# Substitutions in a nanobody designed against bacterial Killer protein

Target, bacterial Killer protein: MIKSIKHKGLKKLFDSGGKNTRGINPDHEDKLRDQLAALDSATDIADMDLPGWRLHPLKGKDKGRHAIWVSGNWRMTFEFENGDAYVVDYEDYH

Starting nanobody, numbered sequentially along the chain: ELQLVESGGGLVQAGGSLTVSCAASGSDEVIVTMGWSRQAPGKERELVAEISYLPYAEYADTVKGRFTISRDNAKNTLYLQMNSLKPEDTAMYYCAAILGDDDDFGKFSYWGQGTQVTVSG

Modelled complex:
């Protein structure tokens, strides 16, 4: 289950069941809905390893977090422990 | 800069087996996806297999059931086990990768120089 979301627009999208897209790039809305749904239902990190999502761990100061690919430089990032997701974010990686 | 170095190519008889390897070095970034492509003389380069970080693997229809891709994330090494080889598998085999800091995860951004596999029949 998703336990906390850092990004304000992503939190609105999640809390509204995918209806409130304020603060979300319109081109990313459908993929973010799919990724949020999968993350909320995931019981193992491998459940997020879907074709085209490029699941991988992060390193350095982000060690302990994972990323999946949204589009271009944009990623959804999160911590995942015991079936729960924390500090879910939606980031432009440079 | 990431460097990809293939090895293990050679001459093998039809029906035989061969393993090719790819060593990745020169980057501290996570290697997100790795893959093998091949190119025969006069033909377009084709994706043979790719493997995710965790991993799952996908294969071209022409090699399913005969080839197995694998990776060792601790050593940053990619493998392709090729069984039941056919003359049609003769090609230069290229290692490819996507790094965690790449600008676009839609295409492989890094390529090796290739290793030749020749299947005589």
């Amino acid at each position: 289950m998703i336990k906390s979301i850092k990004h304000k627009g992503l939190k609105k999208l999640f809390d509204s069941g995918g209806k409130n897209t304020r603060g979300i790039n319109p081109d990313h809305e459908d993929k973010l809905r799919d990724q949020l749904a999968a993350l909320d239902s995931a019981t193992d990190i491998a459940d997020m390893d879907l074709p085209g999502w490029r699941l991988h761990p992060l390193k350095g100061k982000d060690k302990g977090r994972h990323a999946i690919w949204v589009s271009g430089n944009w990623r959804m990032t999160f911590e995942f422990e015991n079936g729960d997701a924390y500090v879910v974010d939606y980031e432009d990686y440079h | 800069e990431l460097q990809l170095v293939e090895s293990g190519g050679g001459l093998v008889q039809a029906g035989g087996s061969l393993t090719v390897s790819c060593a990745a070095s020169g980057s501290d970034e996570v290697i997100v996806t790795m893959g093998w492509s091949r190119q025969a003389p006069g033909k377009e380069r084709e994706l043979v297999a790719e493997i995710s970080y965790l991993p799952y693997a996908e294969y071209a229809d022409t090699v399913k059931g005969r080839f197995t891709i694998s990776r060792d994330n601790a050593k940053n090494t990619l493998y392709l086990q090729m069984n039941s080889l056919k003359p049609e598998d003769t090609a230069m085999y290229y290692c490819a990768a996507i790094l965690g800091d790449d600008d676009d995860f839609g295409k492989f951004s890094y390529w090796g120089q290739g290793t030749q596999v020749t299947v005589s029949g």

All structures and effects on binding described here are computational predictions, not laboratory measurements.

## E50->Y

With E50->Y in CDR2, the nanobody is expected to be a much weaker binder than the starting design, which serves as the reference until a variant outperforms it. E50 forms a salt bridge with target R54, whereas the variant cannot be placed reliably on the target. Losing the negative charge is a likely cause, although the added bulk may also matter.

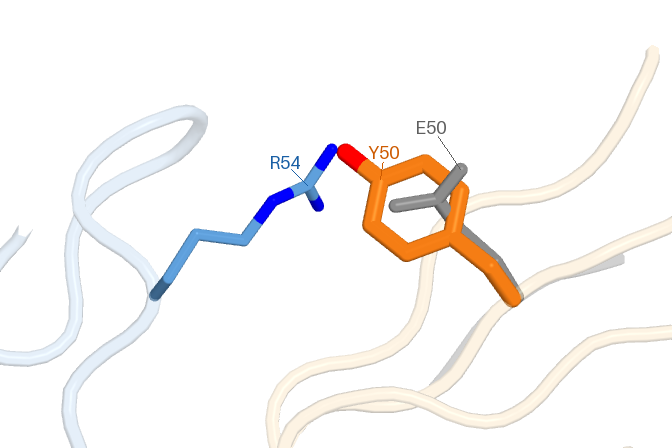
E50->Y beside target R54, with the old side chain in gray, the new one in orange and the target in blue. Only one of the repeated predictions is pictured each time, with dashes for its possible hydrogen bonds; the description keeps to bonds found in a majority of the models.

## E29->L

The modelled interaction gets much weaker with E29->L in CDR1. E29 only grazes target K59, and the variant has no dependable binding geometry, so the contacts do not explain a loss this large.

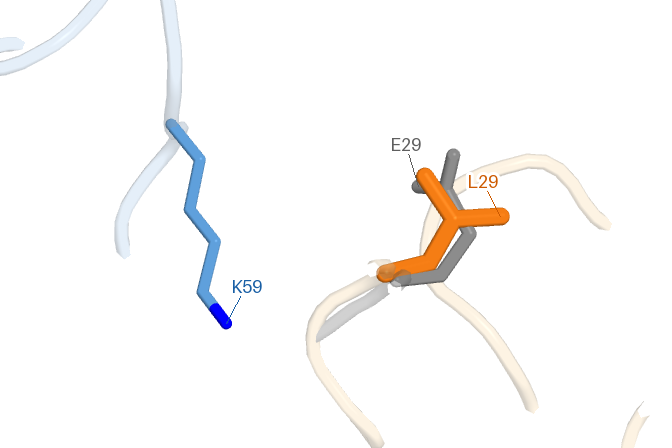
E29->L shown with target K59.

## L54->P

L54->P in CDR2 underperforms the reference by a wide margin in silico. The leucine rests against target A46, D49 and L55; with proline, the arrangement of the complex becomes uncertain. Proline has less reach and restricts the backbone, so it may both uncover this patch and distort the loop.

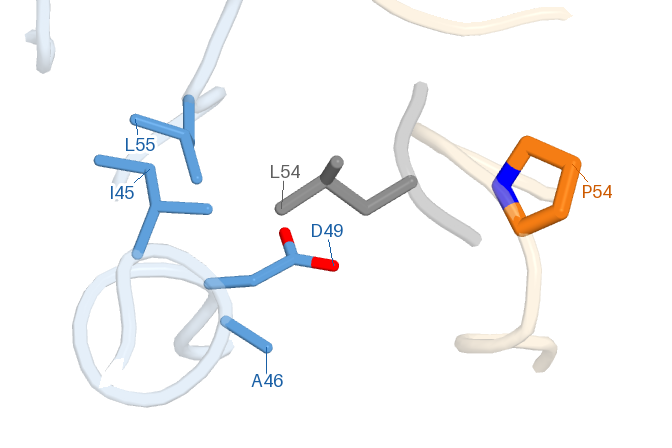
L54->P superimposed on the reference pose, with target I45, A46, D49 and L55.

## F105->V

F105->V in CDR3 is expected to give a far weaker binder. F105 lies against target R54, H56, W69 and R75, and its backbone hydrogen-bonds to that same R54. The variant yields no trustworthy pose. Valine is still hydrophobic, but its short, branched side chain probably cannot fill the site.

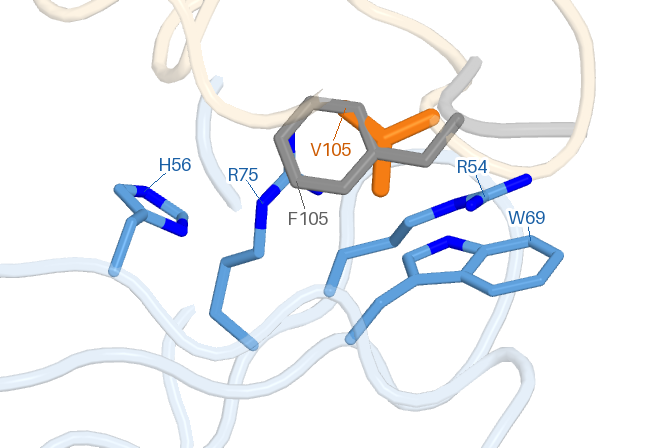
F105->V among target R54, H56, W69 and R75.

## L54->R

The L54->R variant underperforms the reference in silico. Its placement is too uncertain to show what replaces the leucine's contacts with target A46, D49 and L55. Arginine could in principle pair with target D49, but this result and the proline variant suggest that leucine's nonpolar shape suits the patch better.

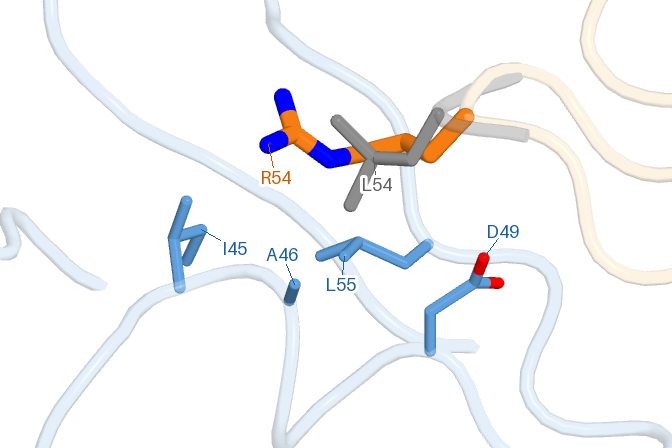
L54->R beside target I45, A46, D49 and L55.

## D103->T

D103->T in CDR3 leaves the modelled interaction about the same and is not kept. Both residues form a backbone-to-backbone hydrogen bond with target N73, which needs no particular side chain. The backbone bond from binder G100 to target R75 disappears without evident cost.

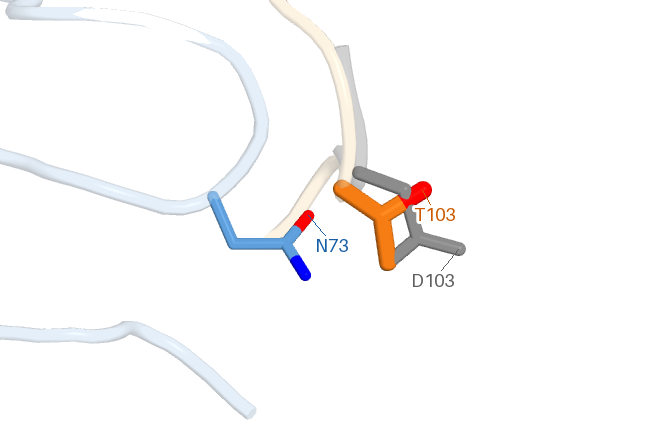
D103->T next to target N73.

## F105->E

With F105->E, the modelled interaction becomes far weaker. No reliable complex emerges to replace the one in which the ring meets target R54, H56, W69 and R75. Despite its two arginines, this site appears to prefer a hydrophobic group to a negative charge, plausibly because arginine stems and tryptophan rings offer nonpolar surface.

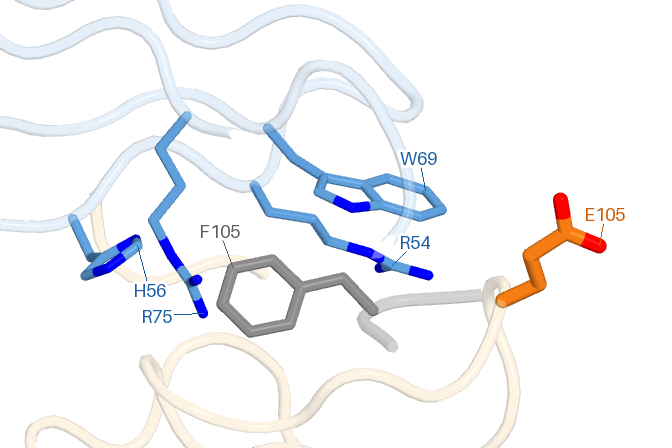
F105->E overlaid on the reference pose, with target R54, H56, W69 and R75.

## D103->L

D103->L performs on a par with the reference in silico and is not carried forward. The backbone bond to target N73 gives way to a contact between the leucine and target H94. Either the two changes offset each other or neither contact contributes much.

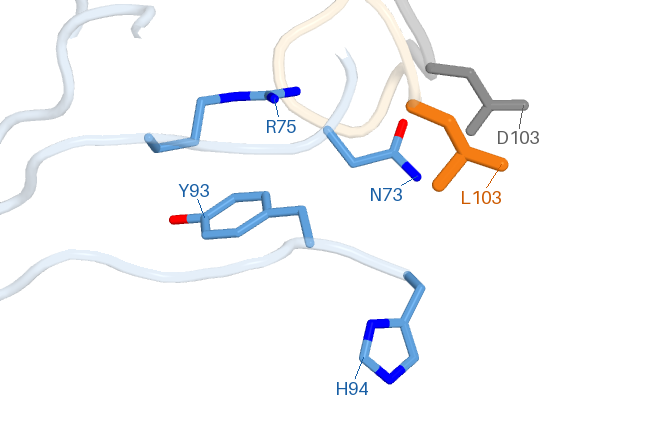
D103->L with target N73, R75, Y93 and H94.

## V32->P/Y56->R

The double substitution V32->P/Y56->R is expected to make a much weaker binder. In the reference, V32 in CDR1 touches target R54 and H56, while Y56 in CDR2 lies against target P51. The variant's binding mode is unresolved. Proline could disturb CDR1, but this variant alone cannot separate the two substitutions.

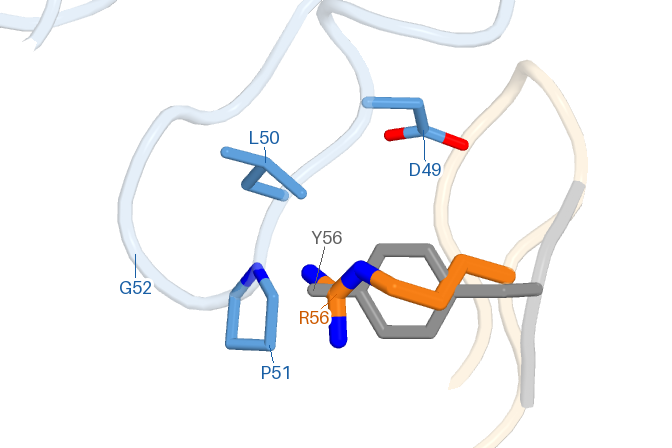
Y56->R from the double variant, laid onto the reference pose with target D49, L50, P51 and G52.

## D101->Y

In silico, D101->Y in CDR3 greatly underperforms the reference. D101 has no persistent contact with the target, and the variant cannot be positioned with confidence. The contacts offer no explanation, though an effect on loop shape is possible.

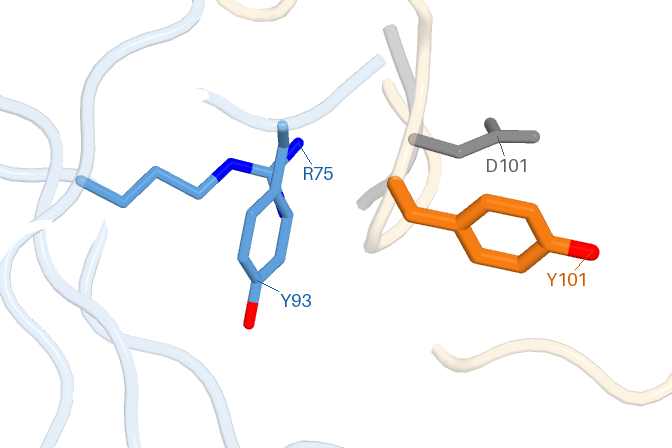
D101->Y shown with target R75 and Y93.

## V32->F

V32->F weakens the modelled interaction. Valine fits against target R54 and H56, whereas the phenylalanine variant has no well-defined pose. Both side chains are hydrophobic, which suggests that the ring is too large for the space.

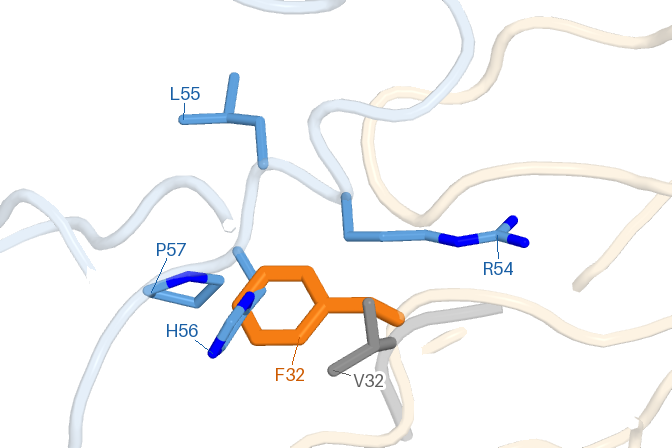
V32->F superimposed on the reference pose, with target R54, L55, H56 and P57.

## Y56->R

On its own, Y56->R is expected to give a much stronger binder, and this variant becomes the reference. Arginine preserves the tyrosine's contact with target P51 and also lies along target D49, forming a salt bridge with its side chain and a hydrogen bond with its backbone. Elsewhere, binder I98 gains contact with target R54. Charge pairing probably accounts for much of the gain. The result also points to V32->P as the damaging half of the earlier pair.

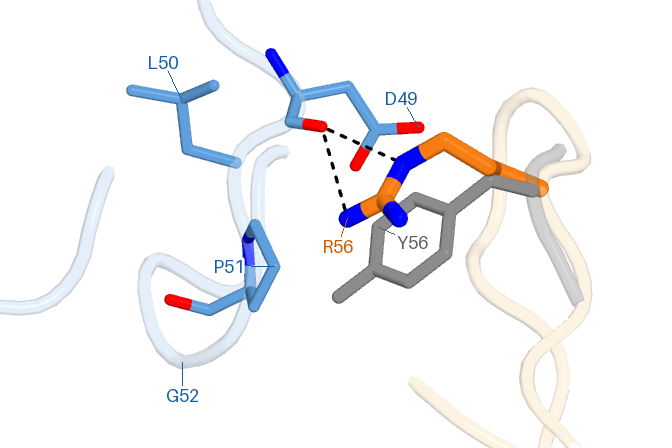
Y56->R beside target D49, L50, P51 and G52.

## F105->L

Added to Y56->R, F105->L outperforms the reference in silico and is carried forward. Leucine retains the backbone bond to target R54 and the contacts with target R54, W69 and R75, giving up only target H56. Taken with the valine and glutamate variants, this suggests that the site needs a nonpolar side chain of sufficient reach, but not an aromatic ring.

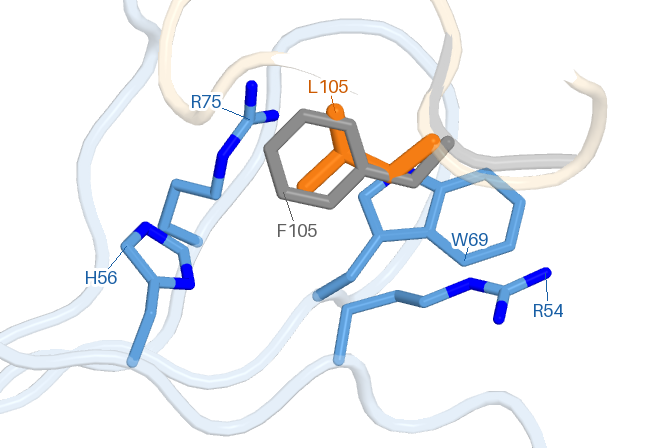
F105->L among target R54, H56, W69 and R75.

## S52->F/D101->T

The modelled interaction gets weaker with S52->F/D101->T, so neither substitution is kept. S52 in CDR2 hydrogen-bonds to target D49, while phenylalanine leans on target R54 instead. Binder position 101 only brushes target R75 before and after.

Target R54 loses its hydrogen bond with binder T33 and its salt bridge with binder E50, and binder L54 loses contact with target D49. New contacts from binder V30 and Y53 around target H56 and P57 evidently do not compensate. The ring may displace the polar partners of target R54, although neither substitution is tested alone.

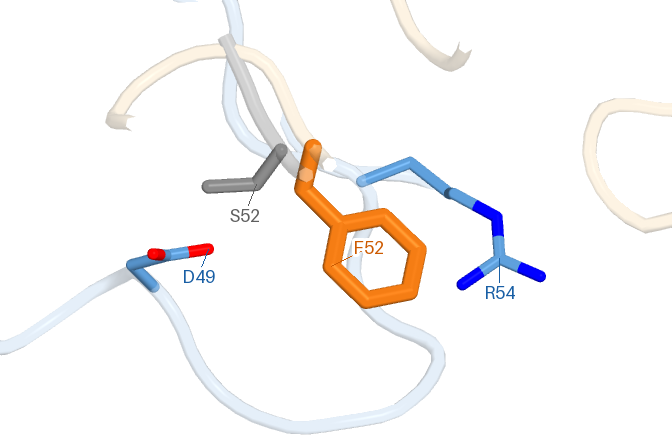
S52->F with target D49 and R54.

## V32->N

The V32->N variant is expected to be a far weaker binder than the reference. Asparagine keeps the contacts with target R54 and H56 and adds hydrogen bonds to the backbone of the former and to the latter, while binder I98 loses contact with target R54. The new bonds may not repay the cost of removing an amide from water. With proline and phenylalanine also faring poorly, the position seems to need a small hydrophobic residue with an ordinary backbone.

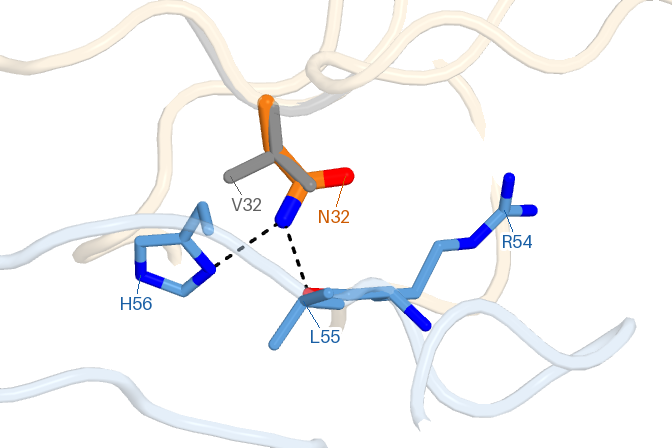
V32->N beside target R54, L55 and H56.

## T33->D/D103->P

With T33->D/D103->P, the modelled interaction gets stronger, and both substitutions are kept. In CDR1, the hydrogen bond from T33 to target R54 becomes a salt bridge, with the aspartate lying against the arginine. P103 maintains the backbone bond to target N73, and binder G106 gains a backbone bond to target R54. A second acidic partner for that arginine and a stiffer CDR3 are both plausible benefits, but their contributions cannot be separated.

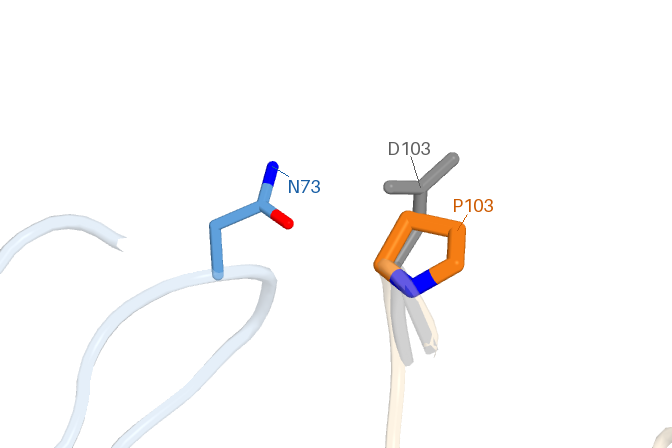
D103->P next to target N73.

## T33->D/Y56->R/D103->P/F105->L

The best design overall carries T33->D/Y56->R/D103->P/F105->L. It is expected to be a much stronger binder than the starting nanobody, and its interface is predicted with confidence.

Final sequence: ELQLVESGGGLVQAGGSLTVSCAASGSDEVIVDMGWSRQAPGKERELVAEISYLPRAEYADTVKGRFTISRDNAKNTLYLQMNSLKPEDTAMYYCAAILGDDPDLGKFSYWGQGTQVTVSG

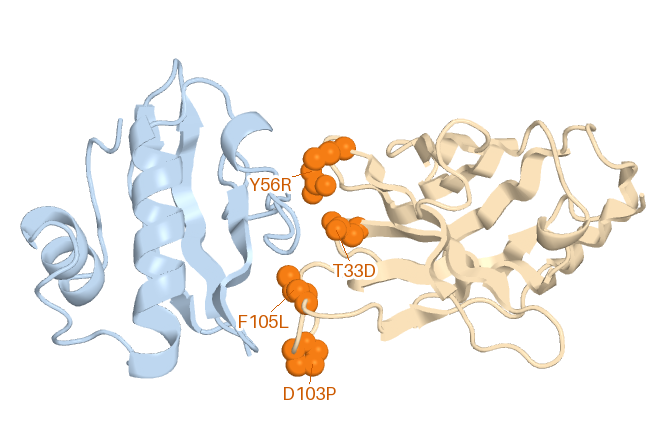
The final complex, with the target in pale blue, the binder in pale orange and the side chains that differ from the start as orange spheres.

## What the target wants from a binder

The predictions favor matching charges at two target residues. Target R54 pairs with acidic side chains at binder positions 33 and 50, supported by backbone bonds from binder L105 and G106. Target D49 takes a salt bridge from binder R56 and a hydrogen bond from the small, polar binder S52.

Around these pairs, the predictions favor hydrophobic side chains of suitable size: valine at binder position 32 against target R54 and H56, leucine at 54 against target A46 and D49, and leucine at 105 against target R54, W69 and R75. Binder position 103, which mostly engages through its backbone, tolerates varied side chains.

They disfavor proline at binder position 54 and probably at 32, a bulky or polar residue at 32, arginine at 54, and a short or acidic residue at 105. Tyrosine at 50, and possibly phenylalanine at 52, should also be avoided. Binder E29 and D101 are best retained: they make little direct contact, yet E29->L and D101->Y each sharply weaken predicted binding.